Mutating a nanobody against a Streptomyces polysaccharide lyase beta-sandwich protein

The target is a polysaccharide lyase beta-sandwich domain-containing protein from an unclassified Streptomyces, possibly a single domain of it: MCIRDRLAAAPPVELVADSTAVHAVRRGADGLLAANFWRAGSARELRCDGPASVLVRPKGRTVAIALSDPTQLRSTVVVELAGRGLTLASGGPRVSAARTPGGIRITADTSGLNGATLDLTLKRS

The starting binder is a nanobody, numbered sequentially along its chain: EVQLVESGGGLVQAGGSLRLSCAASGRTSSIESVGWFRQAPGKERTFVARITWSSGSTYYADSVKGRFTISRDNAKNTVYLQMNSLKPEDTAIYYCAALVRDSSGAEEIYWGQGTQVTVSS

The two are predicted to dock like this:
Amino acid sequence: MCIRDRLAAAPPVELVADSTAVHAVRRGADGLLAANFWRAGSARELRCDGPASVLVRPKGRTVAIALSDPTQLRSTVVVELAGRGLTLASGGPRVSAARTPGGIRITADTSGLNGATLDLTLKRS
Amino acid sequence: EVQLVESGGGLVQAGGSLRLSCAASGRTSSIESVGWFRQAPGKERTFVARITWSSGSTYYADSVKGRFTISRDNAKNTVYLQMNSLKPEDTAIYYCAALVRDSSGAEEIYWGQGTQVTVSS
């Protein structure tokens, strides 16, 4: 097996957005989407209404999301995830969700967290 | 657009005080919060303090609690950072930042140019 055969394989990390609004990568091994938003923007199935750091980790019938506001200036972060049958499974009192025609809108209260990560889980029904 | 201009930086001995000002202009009615950040040489920009526009609620980094006070004046277009009991580790470029919500509900952050604070021992 030569080095060129291994170089032809899909990269372990793919750059999926690189704009003035968002930098995002997808990890091929498990489908993790990691996005840094400087302003409102989109990366593949993910949309965010402003500055935020967002990780989306699909695993079977669940999707784990970790989000934070590294600016520490936001009260609320809104993300939308495209997909069928998505509902909020867990996230605590700071997280609420509403179904949309194309997926789910998640509203996170980041006030007073000072940049700490909020974790939540969606499930596909 | 919102424009921010910081002022009040300078050289001060340890134990001294400075008051920084952040004057906002432009679409200031859309501001949700204003904060101060600082960047020491060779380090990342870090949070110092913020004030929420509507409620006046304040938040501080642990390293400055009890020494620094964020406030705004009656005009509501200027934010202050009163810095007391200054230490050499407070030496940094201090930046003002404003979080602005547009008519579509999207949020964007605007930055000032920064003001240098140098605390000598």
């Amino acid at each position: 097996m030569c080095i060129r055969d291994r170089l032809a394989a899909a990269p372990p990390v793919e750059l999926v957005a690189d704009s003035t609004a968002v930098h995002a990568v997808r990890r091929g091994a498990d489908g993790l989407l990691a996005a840094n938003f400087w302003r409102a923007g989109s990366a593949r199935e993910l949309r965010c209404d402003g500055p935020a750091s967002v990780l989306v980790r699909p695993k079977g019938r669940t999707v784990a999301i970790a989000l934070s506001d590294p600016t520490q200036l936001r009260s609320t972060v809104v993300v939308e995830l495209a997909g069928r049958g998505l509902t909020l499974a867990s996230g605590g009192p700071r997280v609420s969700a509403a179904r949309t025609p194309g997926g789910i809108r998640i509203t996170a209260d980041t006030s007073g967290l000072n940049g700490a990560t909020l974790d939540l889980t969606l499930k596909r029904s | 657009e919102v424009q921010l201009v910081e002022s009040g930086g300078g050289l001060v001995q340890a134990g001294g005080s400075l008051r920084l000002s952040c004057a906002a202009s432009g679409r200031t009615s859309s501001i949700e919060s204003v904060g101060w950040f600082r960047q020491a040489p060779g380090k990342e920009r870090t949070f110092v303090a913020r004030i929420t526009w509507s409620s006046g609620s304040t938040y501080y980094a642990d390293s400055v609690k009890g020494r620094f006070t964020i406030s705004r004046d009656n005009a509501k277009n200027t934010v202050y950072l009163q810095m007391n009991s200054l230490k050499p580790e407070d030496t940094a470029i201090y930046y003002c930042a404003a979080l602005v919500r547009d008519s579509s509900g999207a949020e964007e952050i605007y930055w000032g140019q920064g003001t240098q604070v140098t605390v000598s021992s």

None of these binders has been made or tested, and all structures and binding effects are predictions.

The first trial is A106R, in the binder's CDR3. This variant is predicted to engage the target less strongly than the starting design, our baseline. A106 only grazes the target's A40 and D49. An arginine might pair with that aspartate, but the variant has no reliable pose, so the long, charged side chain may simply be hard to accommodate. A106 stays.

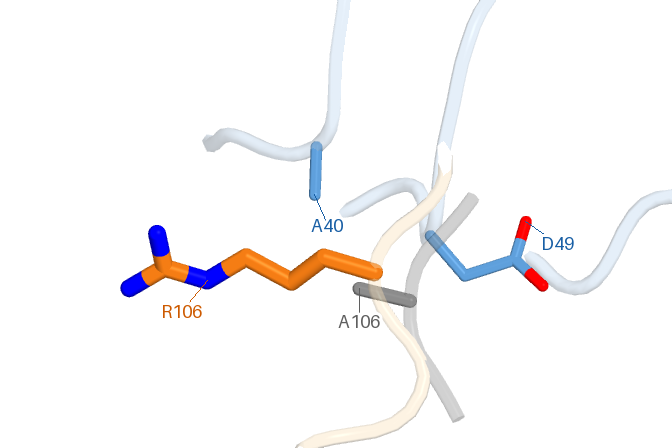
A106R near the target's A40 and D49, with the old side chain in gray, the new one in orange and target residues in blue. Here and below, any dashes link polar atoms that lie close in one sampled model; the discussion ignores those that don't recur across predictions.

Next comes I109N, also in CDR3. This form is predicted to grip the target far less tightly. I109 rests against the target's T71 and L73, whereas with asparagine the complex cannot be placed with confidence. A polar amide is probably a poor substitute for a hydrocarbon surface beside a leucine, and the mutation is dropped.

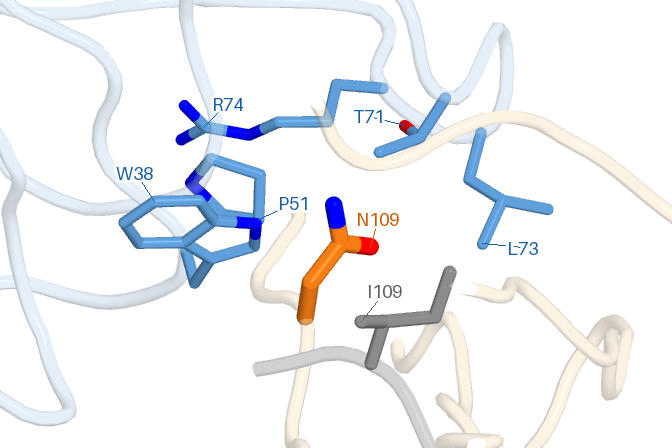
I109N with the target's W38, P51, T71, L73 and R74.

R50S, in CDR2, greatly underperforms the baseline in predicted binding. R50 lies against the target's Q72 and L73 and hydrogen-bonds to the Q72 backbone and to N114. Arginine suits such a job because it has a long nonpolar stem and a tip rich in hydrogen-bond donors. Serine is presumably too short for either role, and it yields no dependable pose. R50 stays.

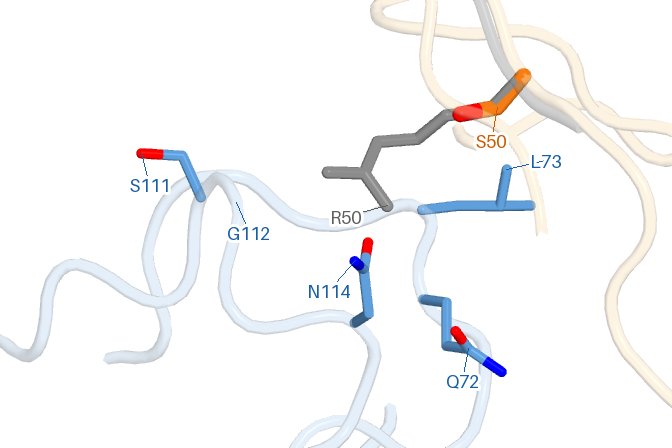
R50S, overlaid on the baseline's pose, with the target's Q72, L73, S111, G112 and N114.

When L99I is introduced in CDR3, the modeled complex is much tighter. Both leucine and isoleucine sit against the target's L73 and R74, and the only other change is that the binder's I109 stops packing against L73. Isoleucine keeps the nonpolar character while branching closer to the backbone, which may adjust the local fit, but the contacts do not explain so large a gain. L99I joins the baseline.

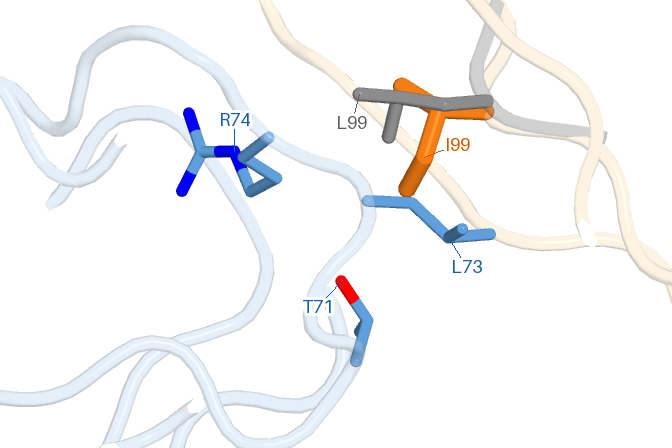
L99I with the target's T71, L73 and R74.

Modeling suggests that with T52Y, in CDR2, the binder loses much of its affinity. T52 makes no lasting contact with the target, and the tyrosine variant settles into no trustworthy pose. The large ring may be hard to fit in this version of the interface, though no contacts are available to confirm that. The baseline is unchanged.

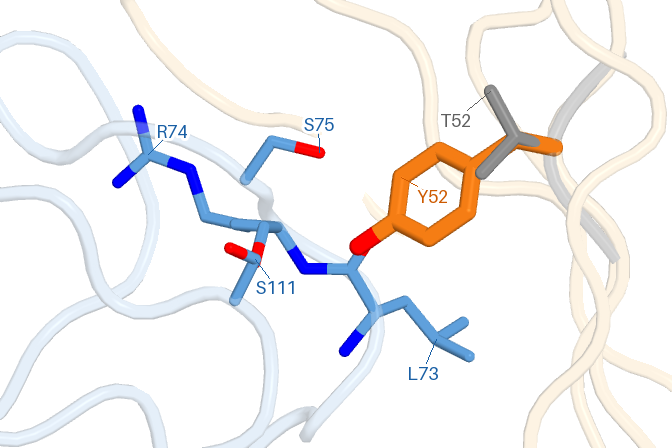
T52Y, overlaid on the baseline's pose, with the target's L73, R74, S75 and S111.

With T52Y and I109L made together, the binder is predicted to bind more tightly. Where threonine had no stable partner, Y52 now hydrogen-bonds to the backbone of the target's R74 and leans on S75 and S111. At position 109, isoleucine's packing against the target's T71 gives way to leucine's light touch on P51, T71 and L73. Elsewhere, the binder's S33 gains packing against L73, while its Y59 loses a hydrogen bond to N114 and its E108 loses a salt bridge to R39.

This variant differs from the previous one only by I109L, so the effect of the tyrosine depends on position 109. Perhaps leucine lets the binder settle in a way that makes room for the ring. I109L has not been tried alone, so the gain belongs to the pair, and both are carried forward.

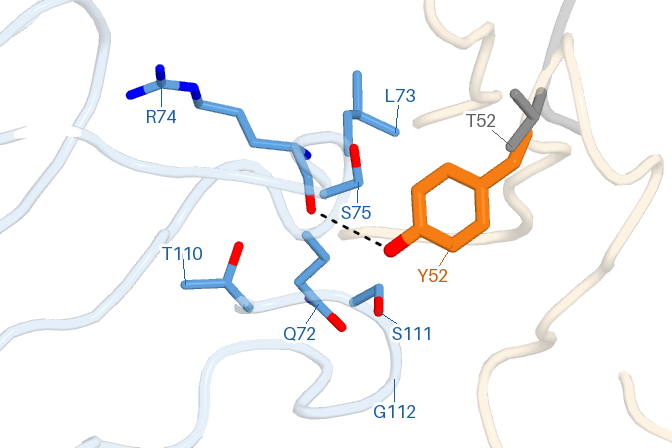
T52Y with the target's Q72, L73, R74, S75, T110, S111 and G112.

The E32M variant, altered in CDR1, is predicted to engage the target more strongly than the baseline. Neither glutamate nor methionine makes a persistent contact with the target, so the contacts offer no explanation. Removing a negative charge or influencing the shape of CDR1 could act indirectly, but both ideas are conjecture. E32M enters the baseline.

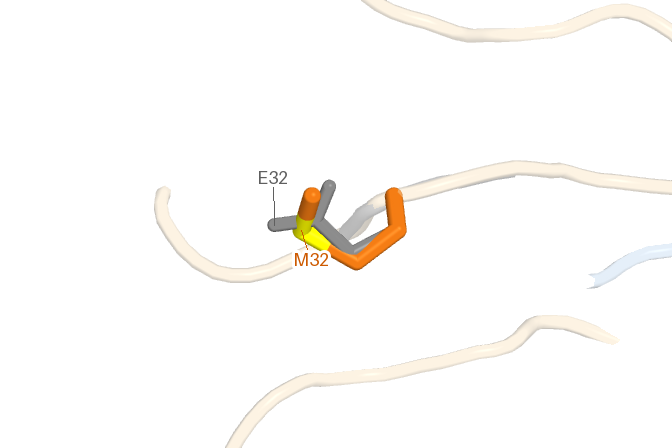
E32M, with no target residue close enough to be drawn.

The form carrying G35Y in CDR1 and A106I in CDR3 is expected to grip the target far less tightly. In the baseline, G35 just brushes the target's L73, and A106 does the same to A40 and D49. Both mutations add bulk where a small residue already reaches the target, and no reliable pose results. Crowding is plausible, but this trial cannot assign it to either site. Neither mutation is kept.

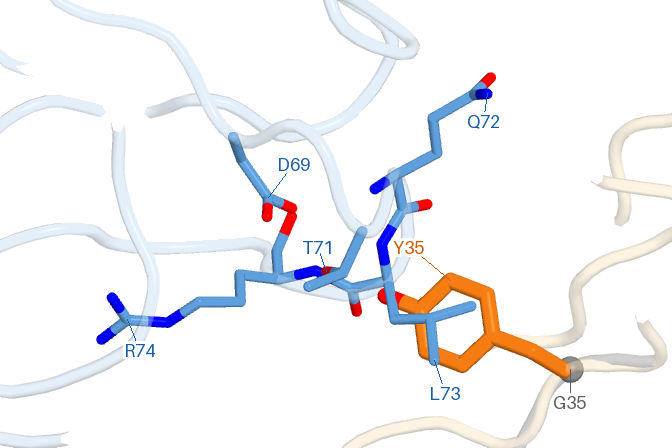
G35Y, overlaid on the baseline's pose, with the target's D69, T71, Q72, L73 and R74.

V34Y in CDR1, combined with Y52G, falls short of the baseline in predicted binding. Position 34 only skims the target's L73, whether it holds valine or tyrosine. Y52 by now hydrogen-bonds to the backbones of the target's R74 and G112 and lies against S75 and S111, and glycine gives up all of this. The binder's S33 also loses its packing against L73.

There are gains too: the binder's Y59 hydrogen-bonds to N114, E108 meets R39, and L109 meets T71. They apparently do not compensate. Losing the Y52 ring is the likelier cause, although V34Y could contribute, and both mutations are set aside.

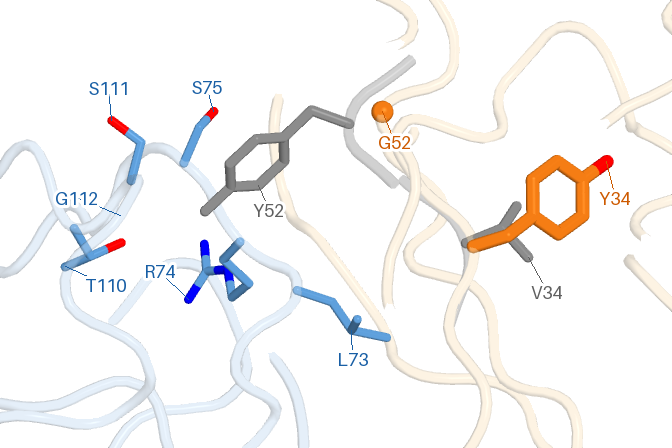
Y52G and V34Y with the target's L73, R74, S75, T110, S111 and G112.

When Y52K is introduced by itself, the predicted complex is weaker. Lysine hydrogen-bonds to the target's S75, but it reproduces neither the tyrosine's bonds to the R74 and G112 backbones nor its packing against S75 and S111. With L109 present, this site seems to prefer a broad, rigid ring with a hydroxyl over a flexible, charged chain. Y52 stays.

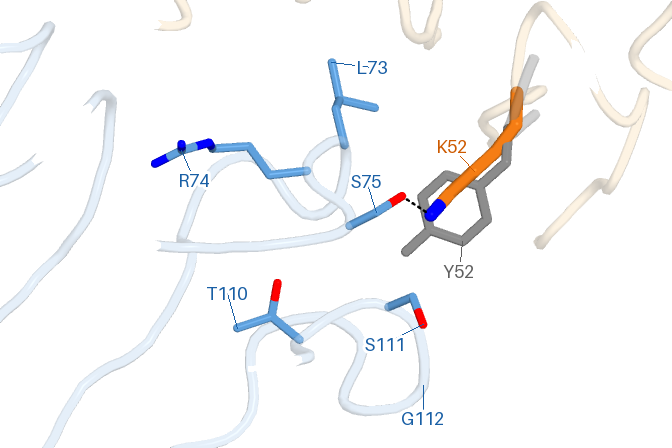
Y52K with the target's L73, R74, S75, T110, S111 and G112.

Modeling suggests that I99Q costs the binder a great deal of affinity. I99 nestles against the target's L73 and R74, and glutamine leaves the binding pose uncertain. As with I109N, an amide replaces a hydrocarbon near L73. Shielding a polar group from water without giving it a partner is costly, which may be the problem here. I99 is retained.

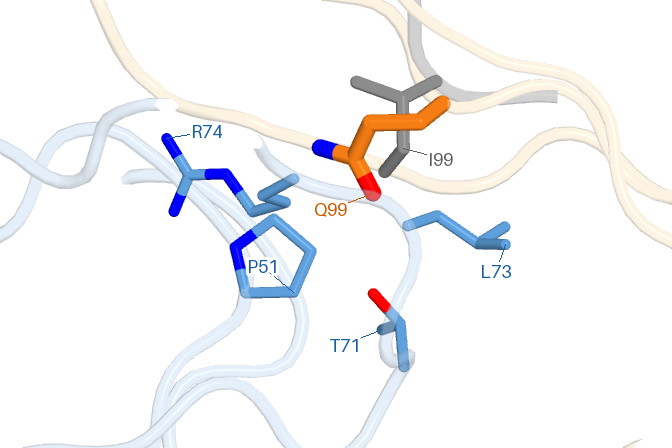
I99Q, overlaid on the baseline's pose, with the target's P51, T71, L73 and R74.

With I99L, which restores the original residue, the binder is predicted to bind about as before. Leucine covers the target's L73 and R74 just as isoleucine does. The binder's E108 and L109 gain packing against R39 and T71 respectively, while S33 loses its packing against L73 and Y52 its hydrogen bond to the G112 backbone.

Isoleucine's earlier large advantage therefore does not show up alongside M32, Y52 and L109. The lasting preference at position 99 seems to be for a branched nonpolar side chain, with the choice between them depending on the rest of the binder. The baseline keeps I99.

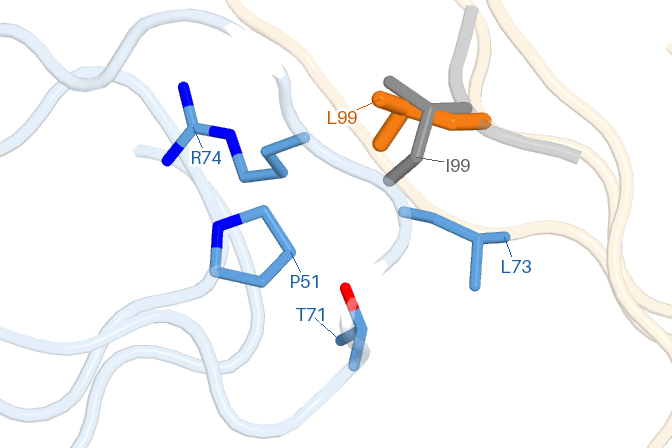
I99L with the target's P51, T71, L73 and R74.

The A97L variant, at the base of CDR3, is predicted to engage the target less strongly than the baseline. Alanine only just reaches the target's L73, while leucine packs against it, and the binder's L109 gains packing against T71. However, the framework residue F37 loses its own contact with L73. The larger side chain seems to displace an existing partner, so the new hydrophobic contact brings no net benefit. A97 stays.

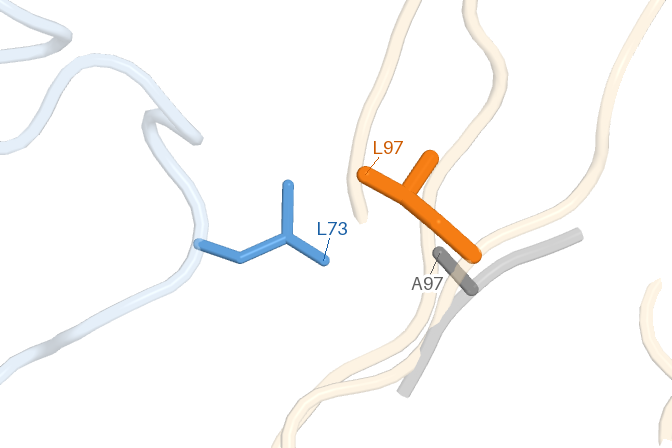
A97L with the target's L73.

The S33I form, changed in CDR1, is expected to grip the target far less tightly. S33 both hydrogen-bonds to the backbone of the target's L73 and fits against that residue. Isoleucine has no hydroxyl and takes up more room, and the variant gives no convincing pose. Either difference could be responsible, and S33 is kept.

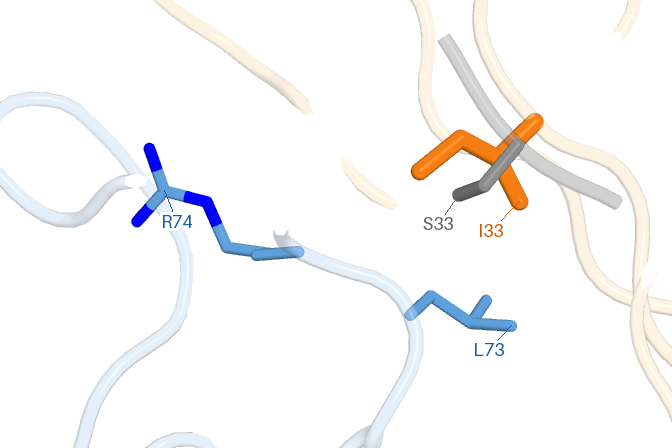
S33I with the target's L73 and R74.

G35S, made alone, performs far below the baseline in predicted binding. Glycine sits at the very edge of contact with the target's L73, and even a serine leaves the complex without a dependable pose. The absence of a side chain may be what gives L73 room, or the binder's backbone may need glycine's flexibility. G35 stays.

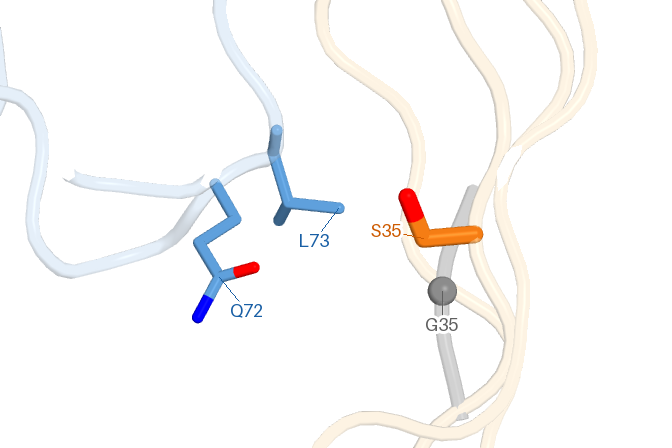
G35S with the target's Q72 and L73.

When G35N is introduced, the modeled complex is much weaker. Glycine's slight contact with the target's L73 again gives way to an uncertain pose. Serine, asparagine and, in a pair, tyrosine have now all fared badly here, which is consistent with a site that has little room for any side chain. The baseline keeps G35.

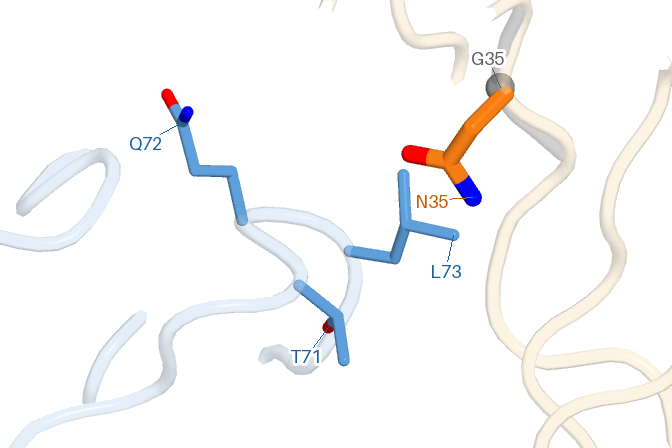
G35N, overlaid on the baseline's pose, with the target's T71, Q72 and L73.

Modeling suggests that with Y59A, in CDR2, the binder retains about the same affinity. Y59 rests on the target's N114, which alanine hardly reaches. Since removing the ring makes little difference, this contact probably contributes little. With no gain to carry forward, Y59 stays.

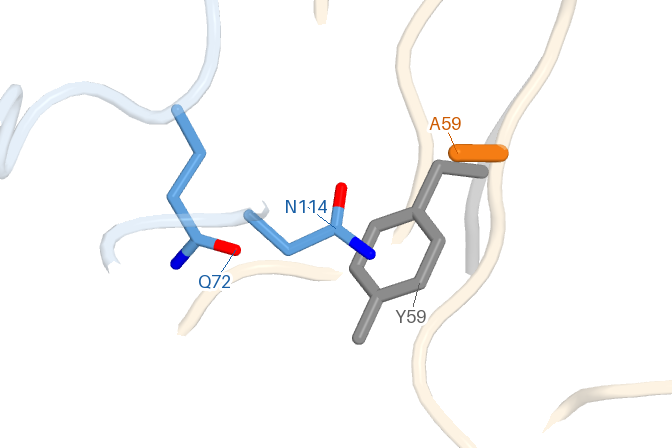
Y59A with the target's Q72 and N114.

The best design overall carries E32M, T52Y, L99I and I109L. It is predicted to bind far better than the starting nanobody, and its interface is modeled with confidence. Its sequence is: EVQLVESGGGLVQAGGSLRLSCAASGRTSSIMSVGWFRQAPGKERTFVARIYWSSGSTYYADSVKGRFTISRDNAKNTVYLQMNSLKPEDTAIYYCAAIVRDSSGAEELYWGQGTQVTVSS

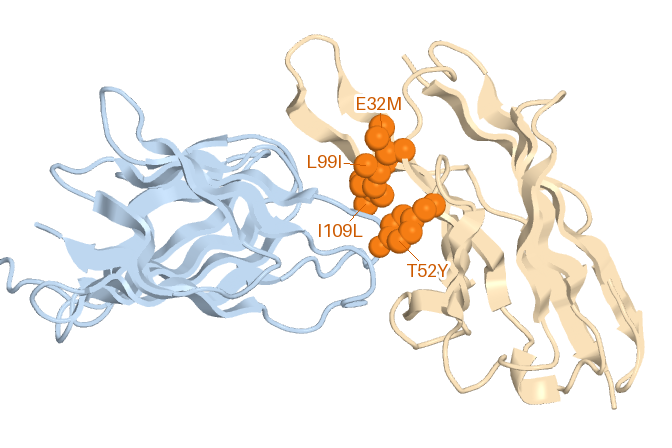
The whole final complex, with the target in pale blue, the binder in pale orange and the side chains that differ from the start as orange spheres.

The predictions favor a binder that fits closely around the target's loop from T71 to S75, above all L73. On the binder, that means a branched nonpolar residue at 99 against L73 and R74, a nonpolar residue at 109, and room for F37 to reach L73. They also favor a small hydrogen-bonding serine at 33 for the L73 backbone and a long arginine at 50 that lies along L73 and bonds to N114. Tyrosine at 52, paired with leucine at 109, extends the interface to S75, S111 and the backbones of R74 and G112.

The binder's F47 packs against the target's Q72, and its E107 forms a salt bridge with R74 and a backbone hydrogen bond with D49, though neither residue was varied. Methionine is favored over glutamate at 32 for reasons the contacts do not reveal, while the ring at 59 appears dispensable.

The predictions disfavor polar amides at 99 and 109, serine at 50, lysine at 52, and tyrosine at 52 while 109 is still isoleucine. They also disfavor the larger side chains tried at 33, 35, 97 and 106. Against this target, a small residue close to the surface often seems best left small.